# An antibody Fv against a cellobiose-specific IIA component

The starting design is an antibody Fv that sits across an acidic helix, and the loop just before it, in the phosphotransferase system cellobiose-specific component IIA from Halobacteroidaceae. All structures and outcomes here are computed predictions, untested by experiment.

Target: MSQQVNLNKVAFNITLHGGNAKDLAHDALKAAKEGNNERAENLLEEAREEFNKGHEVQSQAMKQDDKEDKVYTNMLLAHAMDHLMAAKSEMVLIEELIELHQKVEG

Starting design: VH: EVQLQQSGAELVKPGASVKLSCTSSGFTSTYAIIQWVKQRPEEGLEWIGRIRTVNGKTKYDPKFQGKATITVDTSSNTAYLQLNSLTSEDTALYYCTRIEYLRYKEVNYWGQGTLVTVSA VL: DIQMTQSPASLSASVGETVTITCRASGNIKNLLSWFQQKQGKSPQLLVYSASKLADGVPSRFSGSGSGTQYSLKINSLQPEDFGTYYCQHSRTYPKTFGGGTKLEIK

Modelled complex:
């Protein structure tokens, strides 16, 4: 298998899990706005699992580079890693918004 | 098809403890809420509490705080309800229920119930 | 804690009739209300969630409605298999309290 094909597959998987995590977190916020806090917490737990899957794909790719004593990347992988970190940042803010909404609703 | 199988009937003495089980099978989501519900003879339904299967976090009705303890074993997909310091007021049918929050719907499954009889 | 007041406590009706059961919450439950049916000797089964959404496999003659603190379950064209006790339950806050139940008997 070419090294470029493997990097593109890694980038796709990171992006997929990051996107899923972000979507689930927004669904959780929507549930919290409707007052359905139990549903919101469940969706947040799913979002965290999706992020962890993306993070694991990224970590495994970094371990492969370390074993080969090289650094391999391309623009797709760089964008995928940024997307995953943006998804994490969004999730953290959404968690805070859910907590705030719960305190205001009371 | 999701199935909740509860443990068999219990006949126990006042002051004792009992631990009921509820085993889930056939489920499509591992992110579930297991709840316990009490029904005394010829009476309505009473919510005891719930546990999240993924992290074991619980919530209880204050009336059952100290009386009931809910736990889960994720390796066997089994939730437990422990009832302490049993009295005749604890004689009841106990149900477990499972809630799954899917992206576009909610489902709620019920076990067959476990009768607990507290008799001197 | 939010309390649920369910009425009537019992109801007799004939096959083919339409009946309505109501639940009133002591505070706004934001449509986070479920309806359950319990037939004699059986476990409860979910009929309606989120006030108006029908659970899978539930006949369309069942419908839920309401908002805020007032909610209703309507059963059109009663069938013999609709006998039993009906409960509402809110899920807005903990504890998730049930209404007192409505026993539906066919005349």

Numbering runs sequentially along each chain, without an antibody scheme. Target E38 is surrounded by heavy-chain I33, R50 and Y101 and light-chain Y94 and K96. The heavy chain follows the helix past target N42 and E45 to E49, while the light chain covers the G35–N36 loop and reaches E105. Each step modifies the template, meaning the best design so far.

## The light chain at the target loop and E38

Step 1 substitutes L to F at light-chain position 32, and we'd expect much weaker binding than the template's. The leucine rests against target G35 and N36, whereas with phenylalanine the complex cannot be placed reliably. A ring may be too bulky here, though there are no contacts to confirm it. Leucine stays.

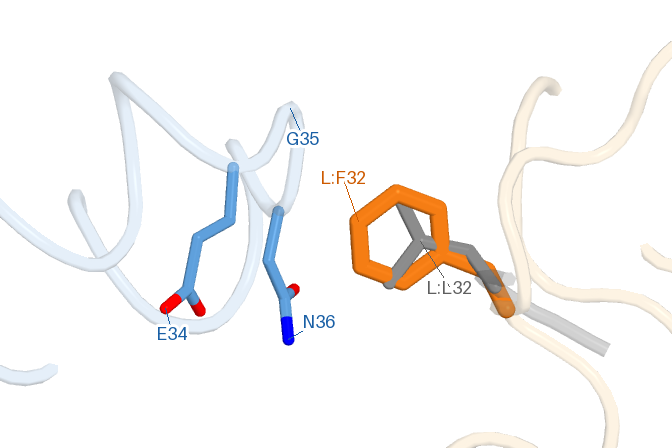
Light-chain L to F at position 32 beside target E34, G35 and N36, with the old side chain gray, the new one orange and target residues blue. In every panel, a dashed line is a polar contact in that particular model; some don't hold up in repeat predictions, and the text doesn't count them.

Step 2, Y to F at light-chain position 94, gives a seemingly stronger binder in the modelled complex. The tyrosine's hydrogen bond to target E38 gives way to ring packing. Heavy-chain R52 gains a salt bridge to E38 and light-chain K96 settles against it, although some contacts go, including heavy-chain Y101's hydrogen bond to E38. With cations around it, the carboxylate probably has little need of a hydroxyl. This becomes the template.

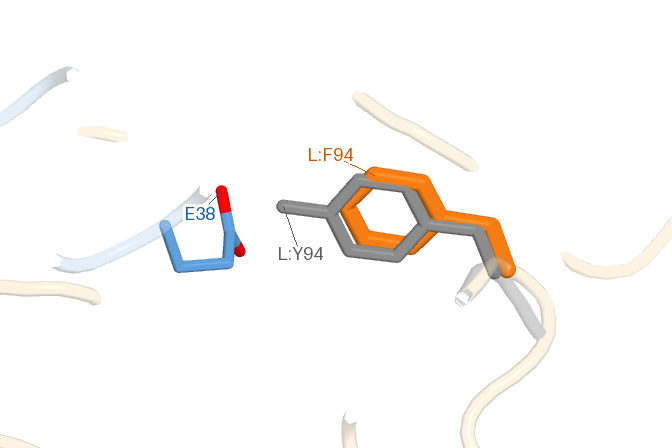
Light-chain Y to F at position 94, with target E38.

## Along the helix and back to the loop

In step 3, Y to H at heavy-chain position 101 sharply reduces predicted binding. Tyrosine lies across target E38, R39 and N42; histidine keeps R39 and N42 but loses E38. Light-chain K30 also loses its hydrogen bond to the target K33 backbone. The smaller ring likely covers too little of the helix, and the template is unchanged.

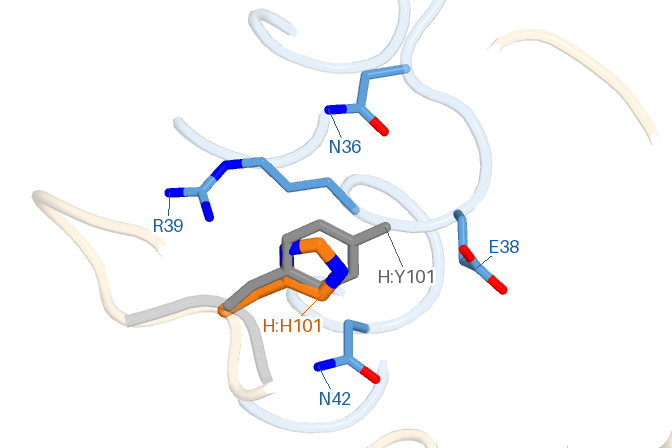
Heavy-chain Y to H at position 101, with target N36, E38, R39 and N42.

Step 4 pairs R to H at heavy-chain position 52 with L to W at light-chain position 32, and I read the prediction as a large loss. Histidine gives up arginine's salt bridge and backbone hydrogen bond to target E38, keeps E41 and N42, and adds E45. Tryptophan retains the loop contacts and hydrogen-bonds to the target E34 backbone. Heavy-chain hydrogen bonds from Y31 to N42 and N55 to E45 disappear while others form. This step cannot apportion blame, and the pair is dropped.

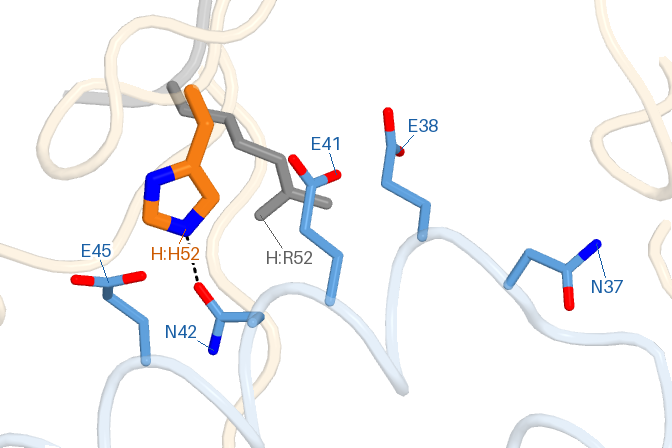
Heavy-chain R to H at position 52, with target E38, E41, N42 and E45.

For step 5, Y to F at heavy-chain position 31, we'd expect stronger binding. The ring still lies on target E45 and E46, and the backbone still bonds to N42, but the hydrogen bond to E49 becomes a packing contact. As at light-chain 94, a hydroxyl bond to glutamate may not repay the cost of shedding water. F31 joins the template.

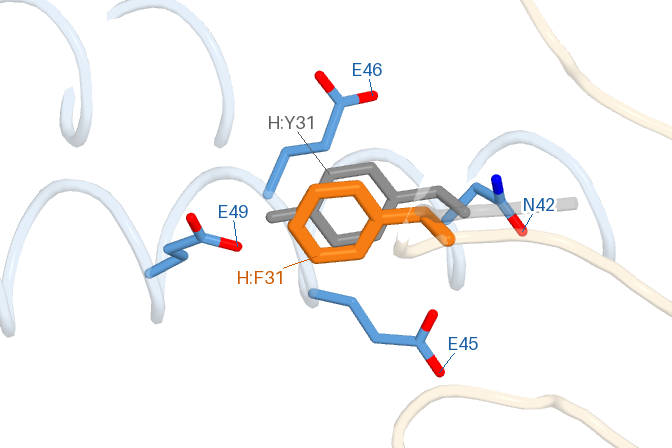
Heavy-chain Y to F at position 31, with target N42, E45, E46 and E49.

Step 6 combines I to Y at heavy-chain position 33 with R to S at heavy-chain position 52, and the variant is modelled as a weaker binder. Tyrosine keeps isoleucine's contact with target E38 and adds a hydrogen bond to E41. Serine, however, holds none of arginine's contacts with E38, E41, N42 and E45. I suspect that loss dominates, but neither substitution is isolated, and neither is kept.

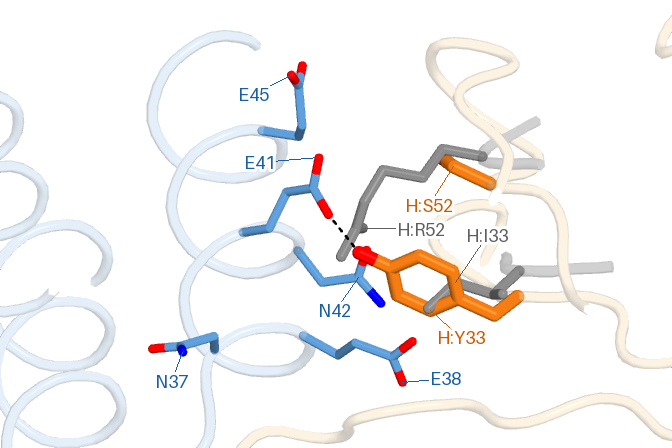
Heavy-chain R to S at position 52 and I to Y at position 33, with target E38, E41, N42 and E45.

In step 7, R to F at heavy-chain position 50 with L to V at heavy-chain position 102 greatly reduces computed binding. Valine preserves leucine's backbone hydrogen bond to target R39. Phenylalanine only grazes E38, where arginine made a salt bridge, and E38 also loses its bridge to heavy-chain R52 and its packing with light-chain F94. Removing charge beside that carboxylate is the likelier cause, though the pair is only tested together. The template stands.

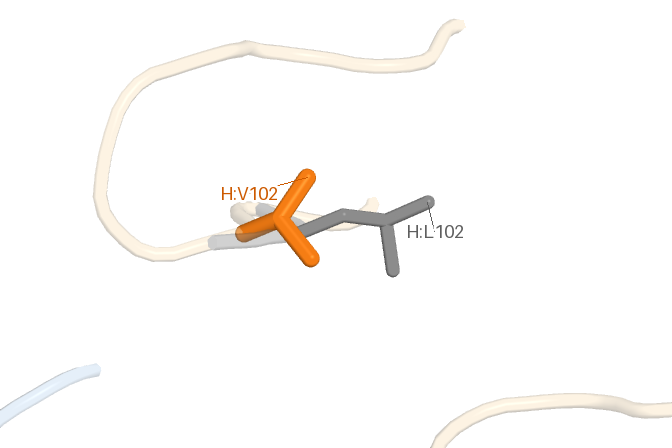
Heavy-chain L to V at position 102, with no target residue near enough to draw.

Step 8, Y to W at heavy-chain position 101, looks to me like a non-event for predicted binding. The indole covers target E38, R39 and N42 just as tyrosine does, so either large ring seems to serve. At the edge, light-chain K30 loses touch with target E34, and light-chain R92 with E105. The template keeps tyrosine.

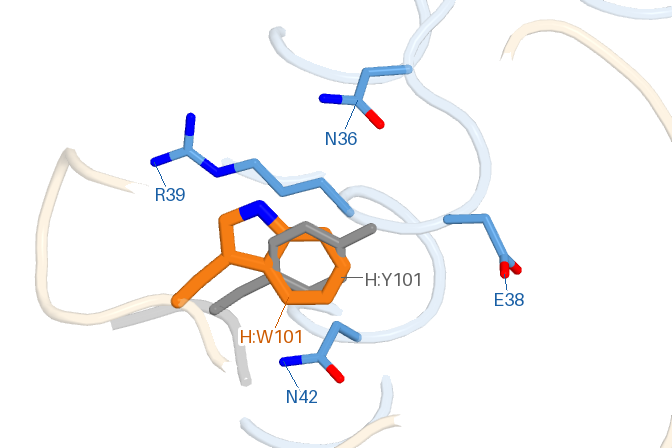
Heavy-chain Y to W at position 101, with target N36, E38, R39 and N42.

For step 9, L to Y at light-chain position 32, we'd expect far weaker binding. Where leucine fits against target G35 and N36, tyrosine leaves no trustworthy arrangement of the complex. Every variant with an aromatic here has fared badly, suggesting that the loop prefers a smaller aliphatic partner. Leucine remains.

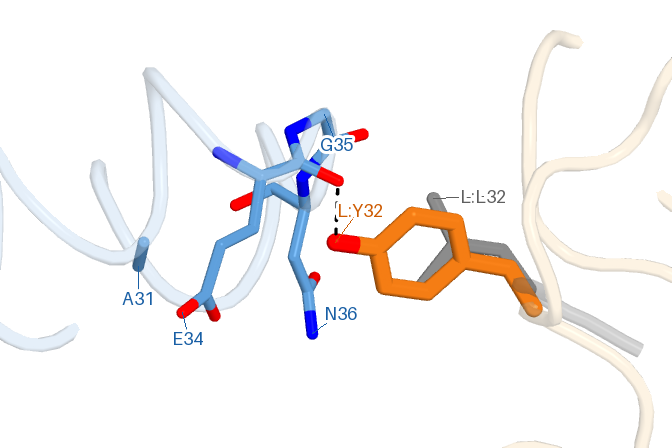
Light-chain L to Y at position 32, with target A31, E34, G35 and N36.

## The heavy chain from E38 to E49

Step 10 combines R to H at heavy-chain position 52 with Y to W at heavy-chain position 101, and the modelled complex suggests a stronger binder. Tryptophan keeps tyrosine's contacts. Histidine gives up the salt bridges to target E38 and E45, lies against E41 and E45, and retains the hydrogen bond to N42. Heavy-chain R50 and N55 now engage E41, and the backbone bond to N42 passes from heavy-chain F31 to A32.

Since tryptophan alone is neutral on this template, histidine makes the difference, perhaps by letting its neighbours reach E41, though it may need the tryptophan to do so. That also points suspicion in step 4 toward light-chain W32. Both substitutions enter the template.

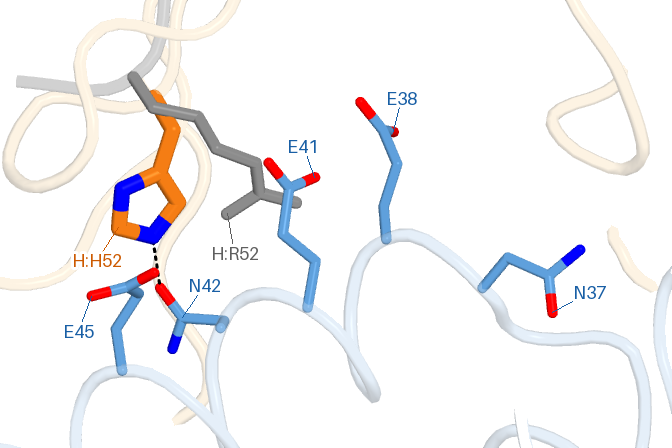
Heavy-chain R to H at position 52, with target N37, E38, E41, N42 and E45.

Step 11 makes F to W at heavy-chain position 31 and A to M at heavy-chain position 32, which I read as a large predicted loss. Tryptophan fails to hold phenylalanine's place on target E45, E46 and E49, and methionine merely brushes N42, without alanine's backbone hydrogen bond. Added bulk at either position may displace this loop. Both are discarded.

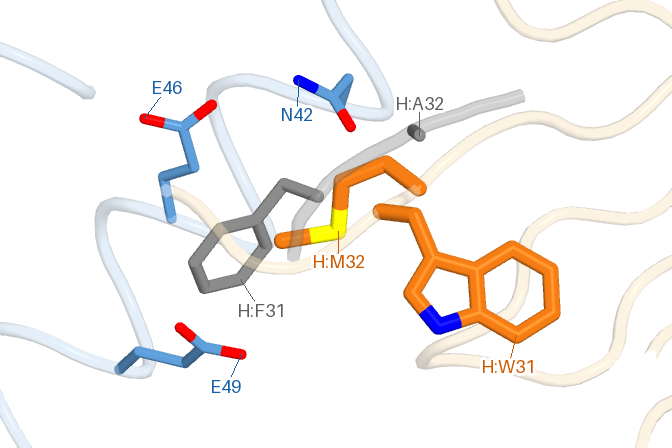
Heavy-chain F to W at position 31 and A to M at position 32, with the old binder overlaid on the new pose beside target N42, E46 and E49.

For step 12, T to K at heavy-chain position 30, we'd expect binding on par with the template's. Threonine has no lasting target contact, while lysine forms a salt bridge with E49. A peripheral ion pair probably gains little over hydration by water, and it is not adopted.

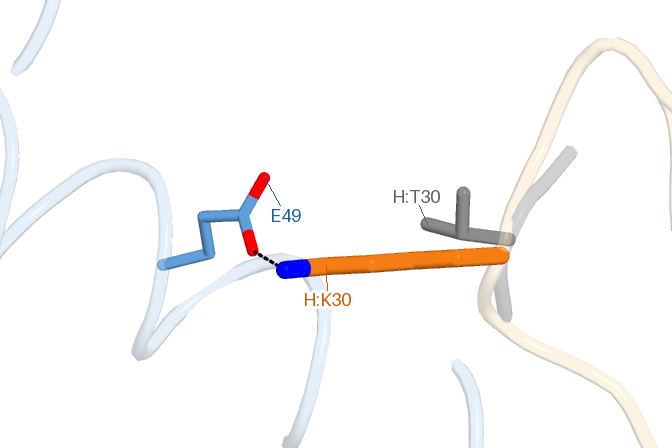
Heavy-chain T to K at position 30, with target E49.

## Around E38, R39 and the rim

Step 13, K to R at light-chain position 96, is seemingly a weaker binder when modelled. Both side chains lie against target E38 and form a salt bridge with it, so the contacts do not explain the drop. Lysine is retained.

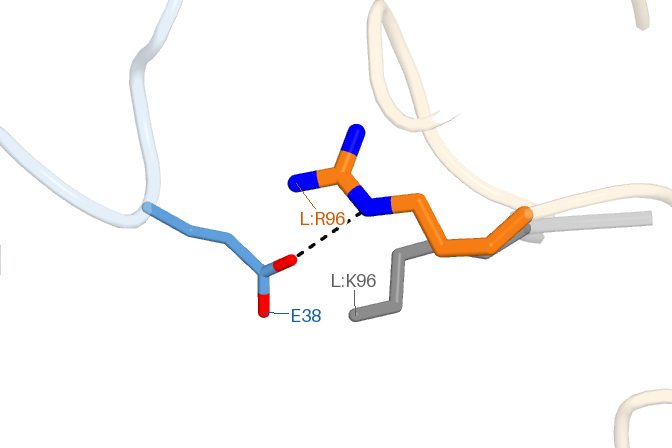
Light-chain K to R at position 96, with target E38.

In step 14, R to H at heavy-chain position 103 leaves predicted binding essentially unaltered. The backbone hydrogen bond with target R39 survives, which may be why the side chain matters little. The template keeps arginine.

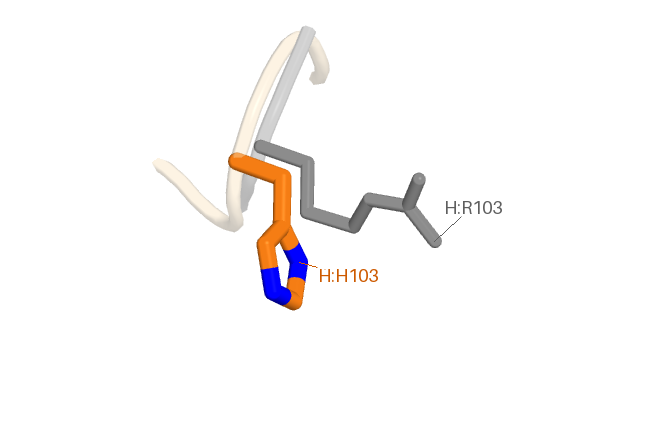
Heavy-chain R to H at position 103, with no target residue within drawing range.

Step 15 joins T to K at heavy-chain position 30 with K to H at light-chain position 30, and I see no real change in computed binding. The new lysine again bridges to target E49. Histidine loses the old lysine's bond to the K33 backbone and its salt bridge to E105, and only skims E34. As the heavy-chain substitution is neutral alone, those rim contacts appear dispensable. Neither is carried forward.

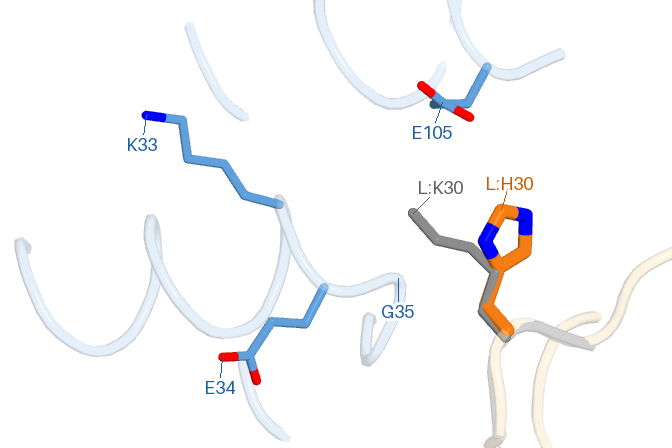
Light-chain K to H at position 30, with target K33, E34, G35 and E105.

For step 16, L to T at heavy-chain position 102, we'd expect about the same binding. Leucine has no persistent contact in this template; threonine makes a backbone hydrogen bond to target R39, while light-chain R92 loses its bridge to E105. These changes may be minor or may cancel, and leucine stays.

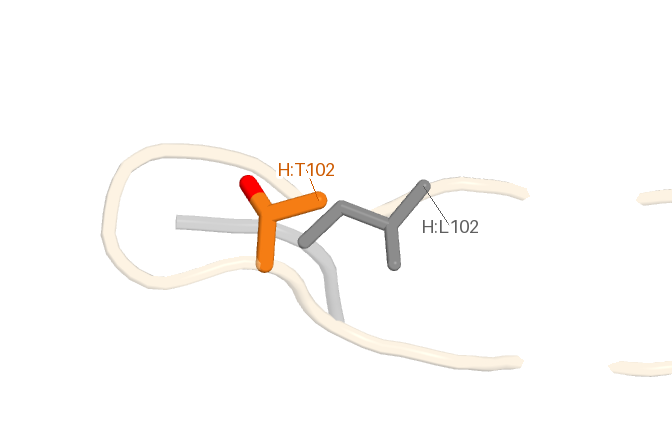
Heavy-chain L to T at position 102, with no target residue close enough to show.

## The whole interface

The best design is the template from step 10, predicted to bind far better than the start and with a confidently modelled interface. It carries heavy-chain F31, H52 and W101 and light-chain F94.

Final design: VH: EVQLQQSGAELVKPGASVKLSCTSSGFTSTFAIIQWVKQRPEEGLEWIGRIHTVNGKTKYDPKFQGKATITVDTSSNTAYLQLNSLTSEDTALYYCTRIEWLRYKEVNYWGQGTLVTVSA VL: DIQMTQSPASLSASVGETVTITCRASGNIKNLLSWFQQKQGKSPQLLVYSASKLADGVPSRFSGSGSGTQYSLKINSLQPEDFGTYYCQHSRTFPKTFGGGTKLEIK

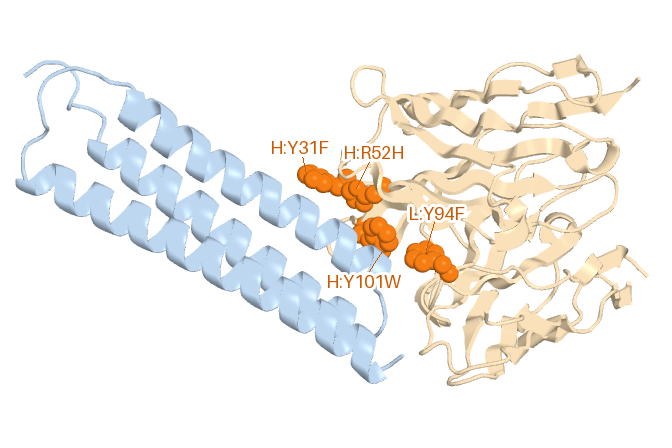
The final complex, with the target pale blue, the binder pale orange and side chains that differ from the start as orange spheres.

The predictions favor a binder that surrounds target E38 with positive charge, from heavy-chain R50 and light-chain K96, and with aromatic surface, from light-chain F94 and a large ring at heavy-chain 101. Along the helix, they favor heavy-chain H52 in the company of W101, with heavy-chain N55 bonding to E41 and E45 and the A32 backbone to N42. Phenylalanine is preferred to tyrosine where heavy-chain 31 and light-chain 94 meet glutamates, and leucine at light-chain 32 suits the target loop.

They disfavor aromatics at light-chain 32, histidine at heavy-chain 101 and arginine at light-chain 96. Paired substitutions also caution, less directly, against extra bulk at heavy-chain 31 and 32, serine at heavy-chain 52 and removal of the charge at heavy-chain 50. Rim salt bridges to target E49 or E105 make little predicted difference, so the priority is a close fit along the helix and around E38.